# Nanobody variants against a Sphingomonadales anti-anti-sigma regulatory factor

Target sequence: MDMIILPPVIDRTTASALLSQLDQAISGKNDVVVEGRDVTRIGQAGLQLLLSAQLTAASRGVAMTVHASHAMQAAADLTGLTQTFSWVGDSHDQ

Starting nanobody (VHH): EVQLVESGGGLVKPGGSLRLSCAASGRTFSINVMAWFRQAPGKEREFVSAIYRIGSTYYADSVKGRFTISRDNAKNSLYLQMNSLRAEDTAVYYCAALRPLSYRLIASDFAYWGQGTLVTVSS

Predicted structure:
């Protein structure tokens, strides 16, 4: 299992660095956990990155679990992408 | 440049408790993630726990519920409270700080390391 810890703020700079590290994790043979519950702000580049990583993992048969913060879910809601993401983060709020 | 120094290791019986400390010095303002790793004889160094500057914590499954990581940013100190210790917790424990712009909790992504402190759990 490969774990990626998202920084509290995901802007263009951090998204660029995350891209290469997510690609490395997905290219491995292990499933990937993206830990995002500490994220307080995520921009458009960060959302596009996570969508792209989810699609790439699916195409390679790699299970990817994303633990989302409230801020991540709110950002996805604002862009209309909530149903596109398969994030874990609302189980206690069902 | 950052220096990390661990302390608090020792011999403890199974079921016992121990508290590890790590003092950080140098250019500590850029450290967003600090962590504990451990290395048992003949094994690779493994992730134990990590904490973000703002207080969010992460644990390996093998220690979750028994170990508690904490951080005092004013003192530049990291702590690991270890409860319900088991023989398999025997290892050298290392304090580490994550490289800027690294986000994987693997040893190769940590730029700064302490010398280690030995924890032995034995009858």
């Amino acid at each position: 299992m490969d774990m990626i810890i998202l920084p509290p703020v995901i802007d263009r700079t951090t998204a660029s660095a995350l891209l290469s590290q997510l690609d490395q994790a997905i290219s491995g043979k292990n499933d990937v956990v993206v830990e995002g519950r500490d994220v307080t702000r995520i921009g458009q580049a960060g959302l596009q990155l996570l969508l792209s990583a989810q699609l790439t993992a699916a195409s390679r048969g790699v299970a990817m679990t994303v633990h989302a913060s409230h801020a991540m879910q709110a950002a996805a809601d604002l862009t209309g992408l909530t149903q596109t993401f398969s994030w874990v983060g609302d189980s206690h709020d069902q | 440049e950052v220096q990390l120094v661990e302390s608090g290791g020792g011999l403890v019986k199974p079921g016992g408790s121990l508290r590890l400390s790590c003092a950080a010095s140098g250019r500590t303002f850029s450290i967003n993630v600090m962590a504990w790793f451990r290395q048992a004889p003949g094994k690779e160094r493994e992730f134990v726990s990590a904490i973000y500057r703002i207080g969010s914590t992460y644990y390996a499954d093998s220690v979750k519920g028994r170990f508690t990581i904490s951080r005092d940013n004013a003192k530049n100190s990291l702590y690991l409270q270890m409860n319900s210790l088991r023989a398999e917790d025997t290892a050298v424990y290392y304090c580490a700080a994550l490289r800027p712009l690294s986000y994987r909790l693997i040893a190769s992504d940590f730029a700064y390391w302490g010398q280690g402190t030995l924890v032995t759990v034995s009858s």

The site on this anti-anti-sigma factor centred on its N-terminal strand, D2 to I5, and the loop carrying P7 and P8. Helical target residues from T14 to A25 formed one flank, and E35, R37 and D38 formed a charged patch on the other. All structures and binding outcomes here were computed, and none was measured. Numbering is sequential along each chain, without an antibody scheme.

In the starting model, CDR3 residues Y103 and L105 paired their backbones with target I5 and M3. The binder's R104 formed a salt bridge with target D2, and its L101 backbone hydrogen-bonded to target Q21. CDR2 covered the strand and the charged patch with Y52, I54, S56 and Y58. Each design was made from the best one up to that point, called the parent sequence, and compared with it.

## 1. N32S

N32S was predicted to be neutral, and the parent sequence stayed. Neither asparagine nor serine at this CDR1 position made a lasting contact with the target. Elsewhere, binder Y52 lost its packing against target P8, at no evident cost.

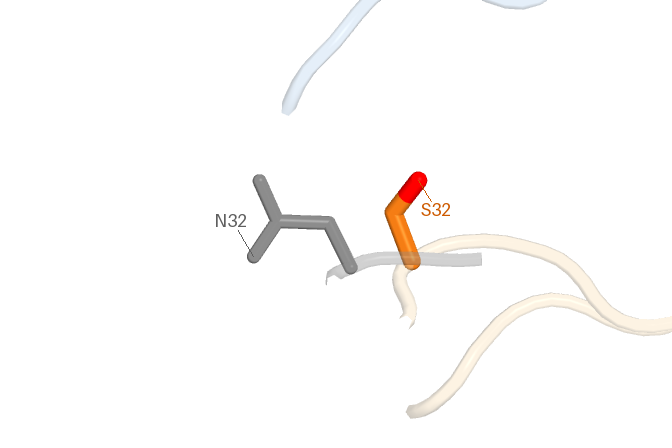
The N32S edit, with the old side chain gray and the new one orange; target residues, blue in close-ups, are too distant to appear. Each close-up shows one of several predicted models, with close polar atoms joined by dashes; only those that persist from model to model count as bonds in the text.

## 2. Y52G

With Y52G, the nanobody was predicted to bind far more tightly, and this became the parent sequence. The CDR2 tyrosine had rested against target I5, L6, P8 and D38 and hydrogen-bonded to the L6 backbone, whereas glycine only grazed D38. Lost contacts do not explain a gain. Possibly the bulky ring had kept the rest of CDR2 from settling against the target.

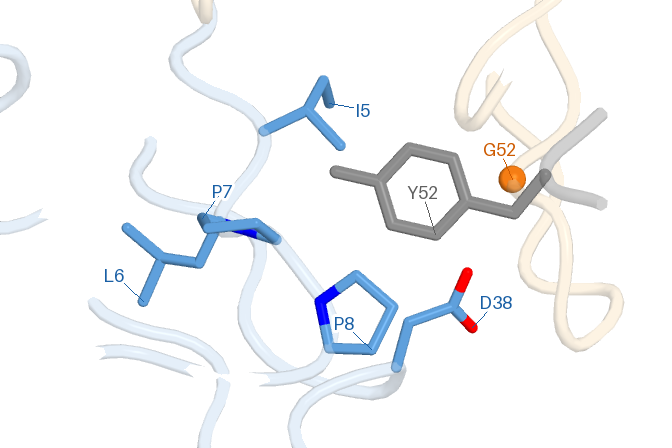
Y52G beside target I5, L6, P7, P8 and D38.

## 3. D109E

Predicted binding was essentially unchanged by D109E, which was not kept. Both acidic side chains made only marginal contact with target Q21, so an extra methylene at this edge of CDR3 seemed to matter little. A new hydrogen bond from the binder's R104 backbone to target Q21 brought no clear benefit.

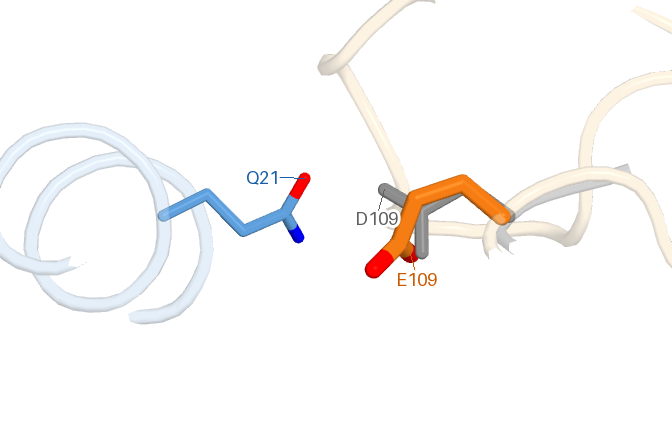
D109E near target Q21.

## 4. Y103W

Y103W was predicted to be strongly deleterious and was discarded. The tyrosine had lain against target P7, A17 and L18, while its backbone bonded to target I5 and Q21. With tryptophan, the complex could not be modelled reliably. The larger indole probably did not fit between loop and helix without disturbing that backbone pairing.

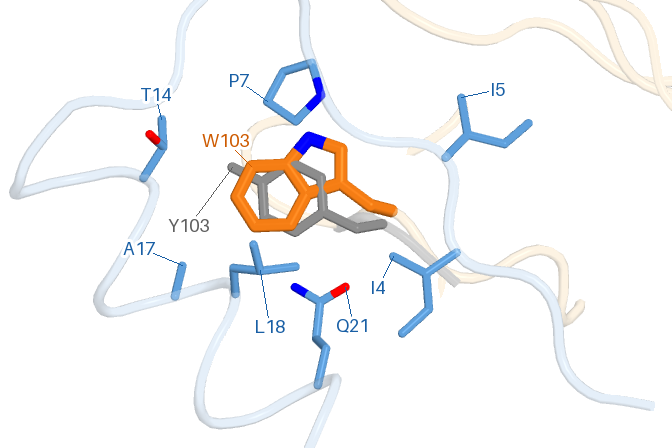
Y103W among target I5, P7, A17, L18 and Q21.

## 5. G52T+T57E

Together, G52T+T57E were predicted to improve binding, giving a new parent sequence. T52 packed against target D38 and hydrogen-bonded to it, where glycine had hardly reached. E57 gave up the backbone hydrogen bond from T57 to target R37 and only brushed that residue. Meanwhile, binder S56 and Y58 gained packing against target R37, and binder Y103 against target T14. A hydroxyl suits an aspartate, and a glutamate might favor a nearby arginine, but neither edit was tested alone.

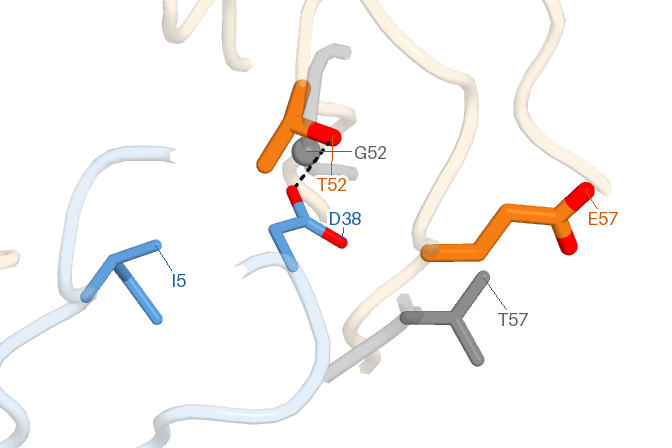
G52T+T57E with target I5 and D38.

## 6. T52G+E57T+Y58V

The design carrying T52G+E57T+Y58V was predicted to bind more tightly and took over as the parent sequence. Two edits undid design 5, leaving Y58V as the only difference from design 2, so the advantage over that earlier design belonged to the valine.

Y58 had spread over target M3, I5, E35 and R37, while V58 kept only M3 and E35. G52 lost the hydrogen bond to target D38, T57 lightly touched target E35 and R37, and Y103 left target T14. In exchange, binder V33 met target I5, framework F47 met target M3, and the R53 backbone bonded to target D38. A smaller residue at 58 apparently let the surrounding surface move closer.

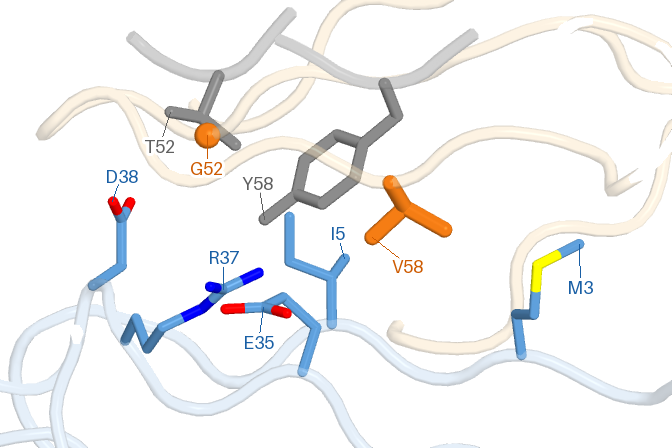
Y58V and T52G with target M3, I5, E35, R37 and D38.

## 7. G52S+I54V

G52S+I54V was predicted to impair binding and was dropped. S52 gained a hydrogen bond to target D38, but the binder's backbone at 53, 54 and 55 stopped bonding to it. The shorter V54 still packed against target D38 but no longer reached P8, and binder S56 lost its packing with target E35. Serine may have competed with the loop backbone for the aspartate, although the two edits were not separated.

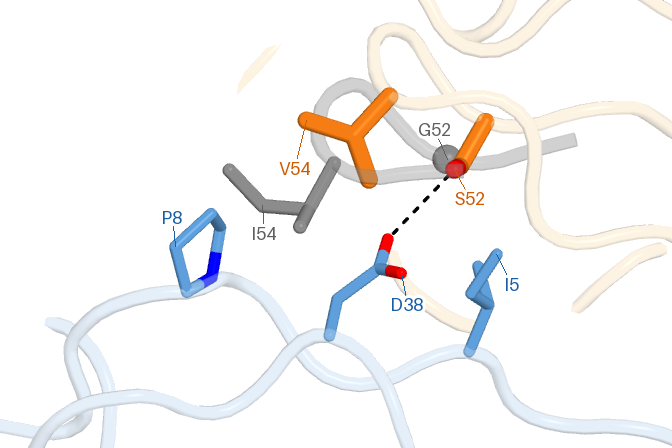
G52S+I54V beside target I5, P8 and D38.

## 8. V33D

V33D left predicted binding about where it was, so valine stayed. Aspartate at this CDR1 position still lay against target I5, although it placed a negative charge near target D38. The contacts do not explain why that charge was tolerated.

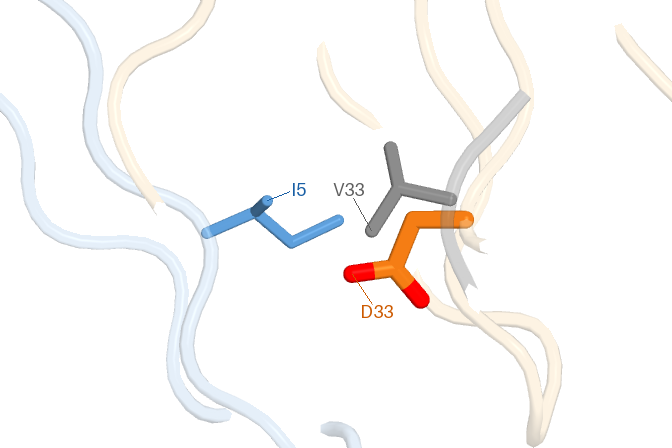
V33D next to target I5.

## 9. G52P+S56G

Much weaker binding was predicted for G52P+S56G, and the parent sequence stood. Proline, like glycine, only skimmed target I5 and D38. S56 had packed against target E35, R37 and D38 and offered its hydroxyl to D38; glycine retained just the backbone bond. Binder R53 and I54 also lost their backbone bonds to target D38, and I54 came away from target P8. The missing hydroxyl, the rigid proline or both could have upset the loop's hold on the aspartate.

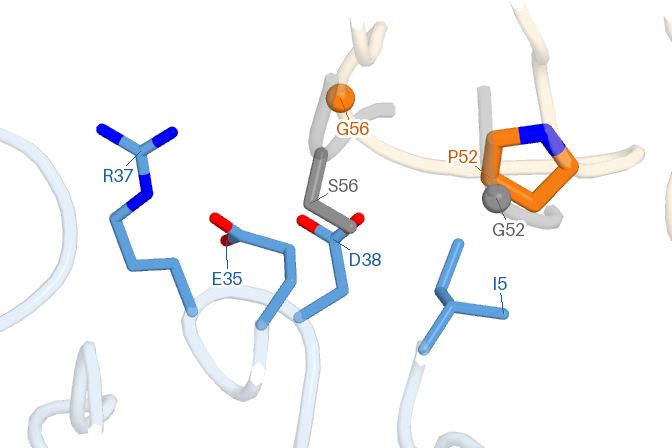
G52P+S56G with target I5, E35, R37 and D38.

## 10. S56D

On its own, S56D was predicted to impair binding severely and was rejected. No dependable pose emerged, but the parent's contacts suggested a cause. A hydroxyl bonded to target D38 had become a carboxylate facing both D38 and E35, and the repulsion probably outweighed any attraction to target R37.

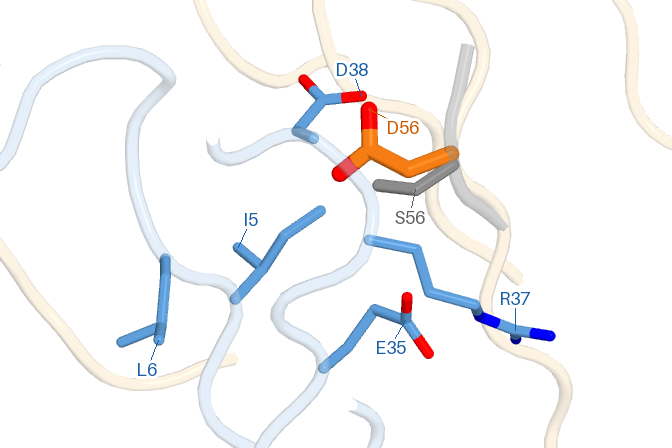
S56D laid onto the parent's pose, with target I5, L6, E35, R37 and D38.

## 11. R53M+Y103R

The R53M+Y103R design was predicted to bind far more weakly and was set aside. It could not be placed on the target with confidence. R53 had bonded to target D38 through its backbone, which methionine could in principle also do. Y103 had fitted against target P7, A17, L18 and Q21, a largely nonpolar surface ill suited to arginine. That made Y103R the likelier cause, though it was not isolated.

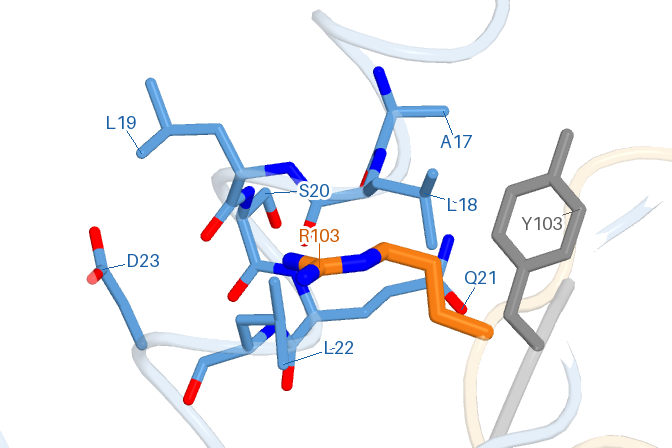
Y103R laid onto the parent's pose, with target residues A17 to D23.

## 12. I54G

I54G was predicted to be neutral and was not carried forward. Glycine lost the isoleucine's packing against target P8 and D38 but preserved the backbone hydrogen bond to D38. The main chain therefore seemed to matter more here than the side chain.

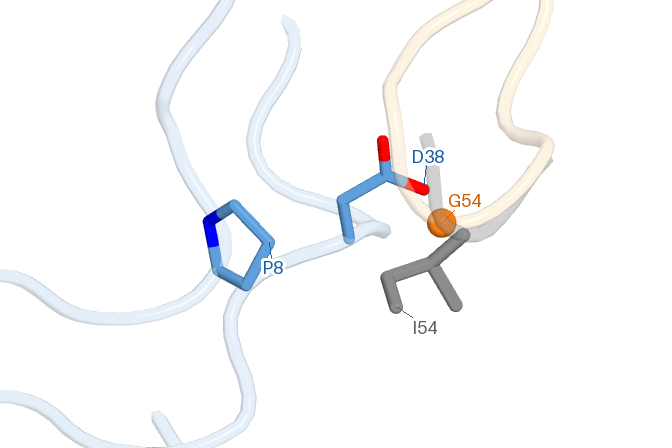
I54G beside target P8 and D38.

## 13. I54E+R104Q

I54E+R104Q was predicted to be highly deleterious, and neither edit was kept. The model gave no trustworthy pose. In the parent sequence, R104 had formed a salt bridge with target D2, hydrogen-bonded to Q24 and lain along I4, Q21, Q24 and A25. Glutamine removed that positive charge, while E54 introduced an acid at a position next to target D38. Either change could have hurt at such an acidic site.

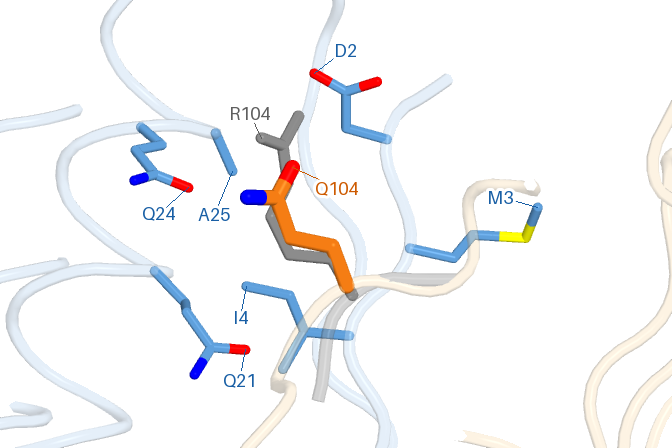
R104Q laid onto the parent's pose, with target D2, I4, Q21, Q24 and A25.

## 14. R53H+Y59R+L105Y

A large loss of binding was predicted for R53H+Y59R+L105Y, which was also discarded. With no reliable complex, only the old contacts offered clues. R53 had used its backbone to bind target D38, and Y59 had scarcely met target M3. L105 had paired with the target M3 backbone and packed against M3 and I5. A tyrosine there may have crowded the paired strands, but the other edits could have contributed.

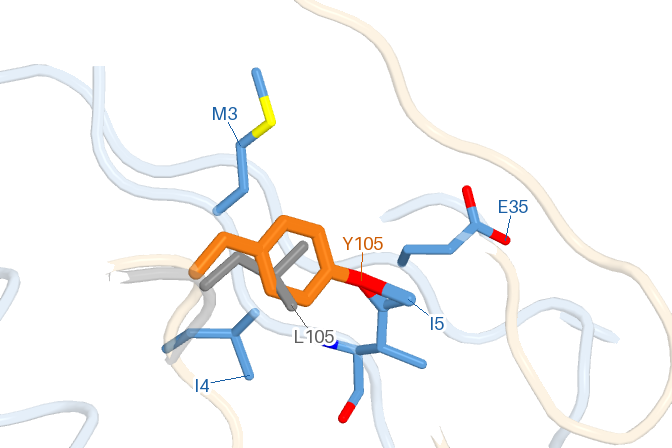
L105Y with target M3, I4, I5 and E35.

## 15. Y59W+Y103F

Y59W+Y103F was predicted to bind about as tightly as the parent sequence, which was retained. W59 remained at the fringe of target M3, as tyrosine had been. F103 reproduced the packing against target P7, A17, L18 and Q21 and the backbone bonds to I5 and Q21. Set beside design 4, this suggested that the size of the ring mattered and its hydroxyl was dispensable.

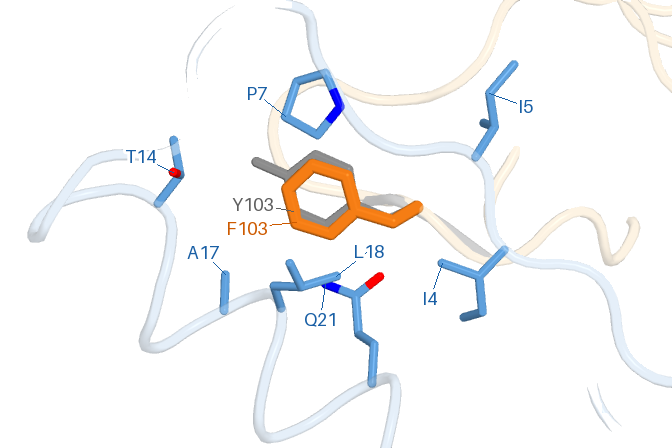
Y103F among target I5, P7, A17, L18 and Q21.

## 16. S56M+V58A+S102D

The combination S56M+V58A+S102D was predicted to weaken binding greatly and was not adopted. Its position on the target was uncertain. Methionine put bulk in place of the hydroxyl that had bound target D38, and alanine offered less surface to target M3 and E35. Aspartate added charge in CDR3, where S102 had only brushed target Q21. Trouble at 56 would agree with designs 9 and 10, but the loss could not be assigned to one edit.

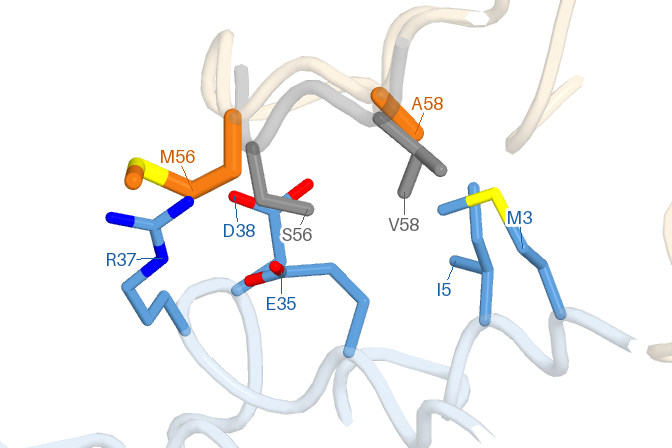
S56M and V58A with target M3, I5, E35, R37 and D38.

## 17. R104T

With R104T, the nanobody was predicted to bind more weakly, so arginine stayed. Threonine made only glancing contact with target M3, I4 and Q21. Gone were the salt bridge to target D2, the hydrogen bond to Q24 and the packing along the helix. Arginine's reach and charge both appeared useful for spanning strand and helix.

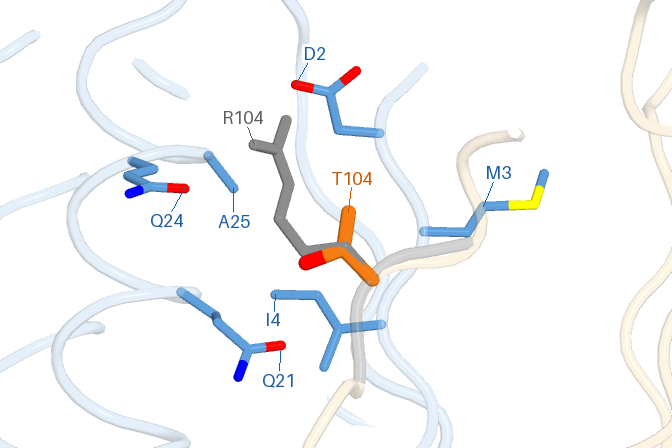
R104T with target D2, M3, I4, Q21, Q24 and A25.

## 18. R53T+R104S+L105V

R53T+R104S+L105V was predicted to be deleterious, leaving the parent sequence in place. T53 kept the backbone bond to target D38, and V105 kept both the pairing with target M3 and the packing against M3 and I5. Binder V58 even gained contact with target I5. S104, however, replaced all of arginine's interactions with a backbone bond to target Q21. That was the most plausible source of the loss, given design 17, though it was not tested alone.

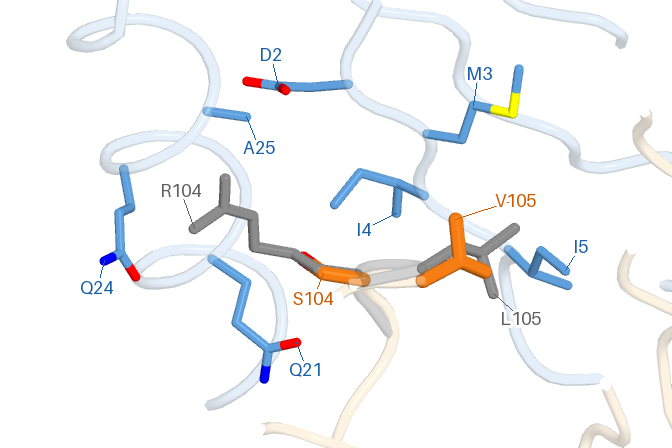
R104S and L105V with target D2, M3, I5, Q21 and Q24.

## The best design and what the target favored

Design 6 ranked highest. It differed from the start by Y52G+Y58V and was predicted to bind far more tightly.

Final sequence: EVQLVESGGGLVKPGGSLRLSCAASGRTFSINVMAWFRQAPGKEREFVSAIGRIGSTVYADSVKGRFTISRDNAKNSLYLQMNSLRAEDTAVYYCAALRPLSYRLIASDFAYWGQGTLVTVSS

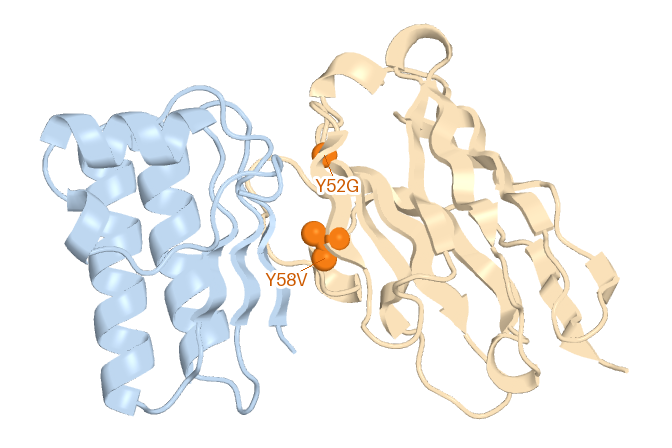
The whole final complex, with the target pale blue, the binder pale orange and the side chains that differ from the start as orange spheres.

The predictions favored a CDR3 that paired with the target's N-terminal strand through the backbone at 103 and 105. Position 103 suited tyrosine or phenylalanine against target P7, A17 and L18, but not tryptophan and probably not arginine. At 104, arginine reached target D2 and Q24, and every design that replaced it fared worse. At 105, leucine covered target M3 and I5; valine preserved those contacts, while tyrosine remained suspect.

In CDR2, the predictions favored a compact loop holding target D38 with the backbone of 53 to 56 and the hydroxyl of S56. Glycine at 52 and valine at 58 each did better than tyrosine, although threonine at 52 was also accommodated alongside T57E. Binder positions 32, 33, 59 and 109 tolerated at least one substitution, and 54 could lose its side chain. The main things to avoid were bulky rings at 52 and 58 and the replacement of S56, particularly by an acid facing target E35 and D38.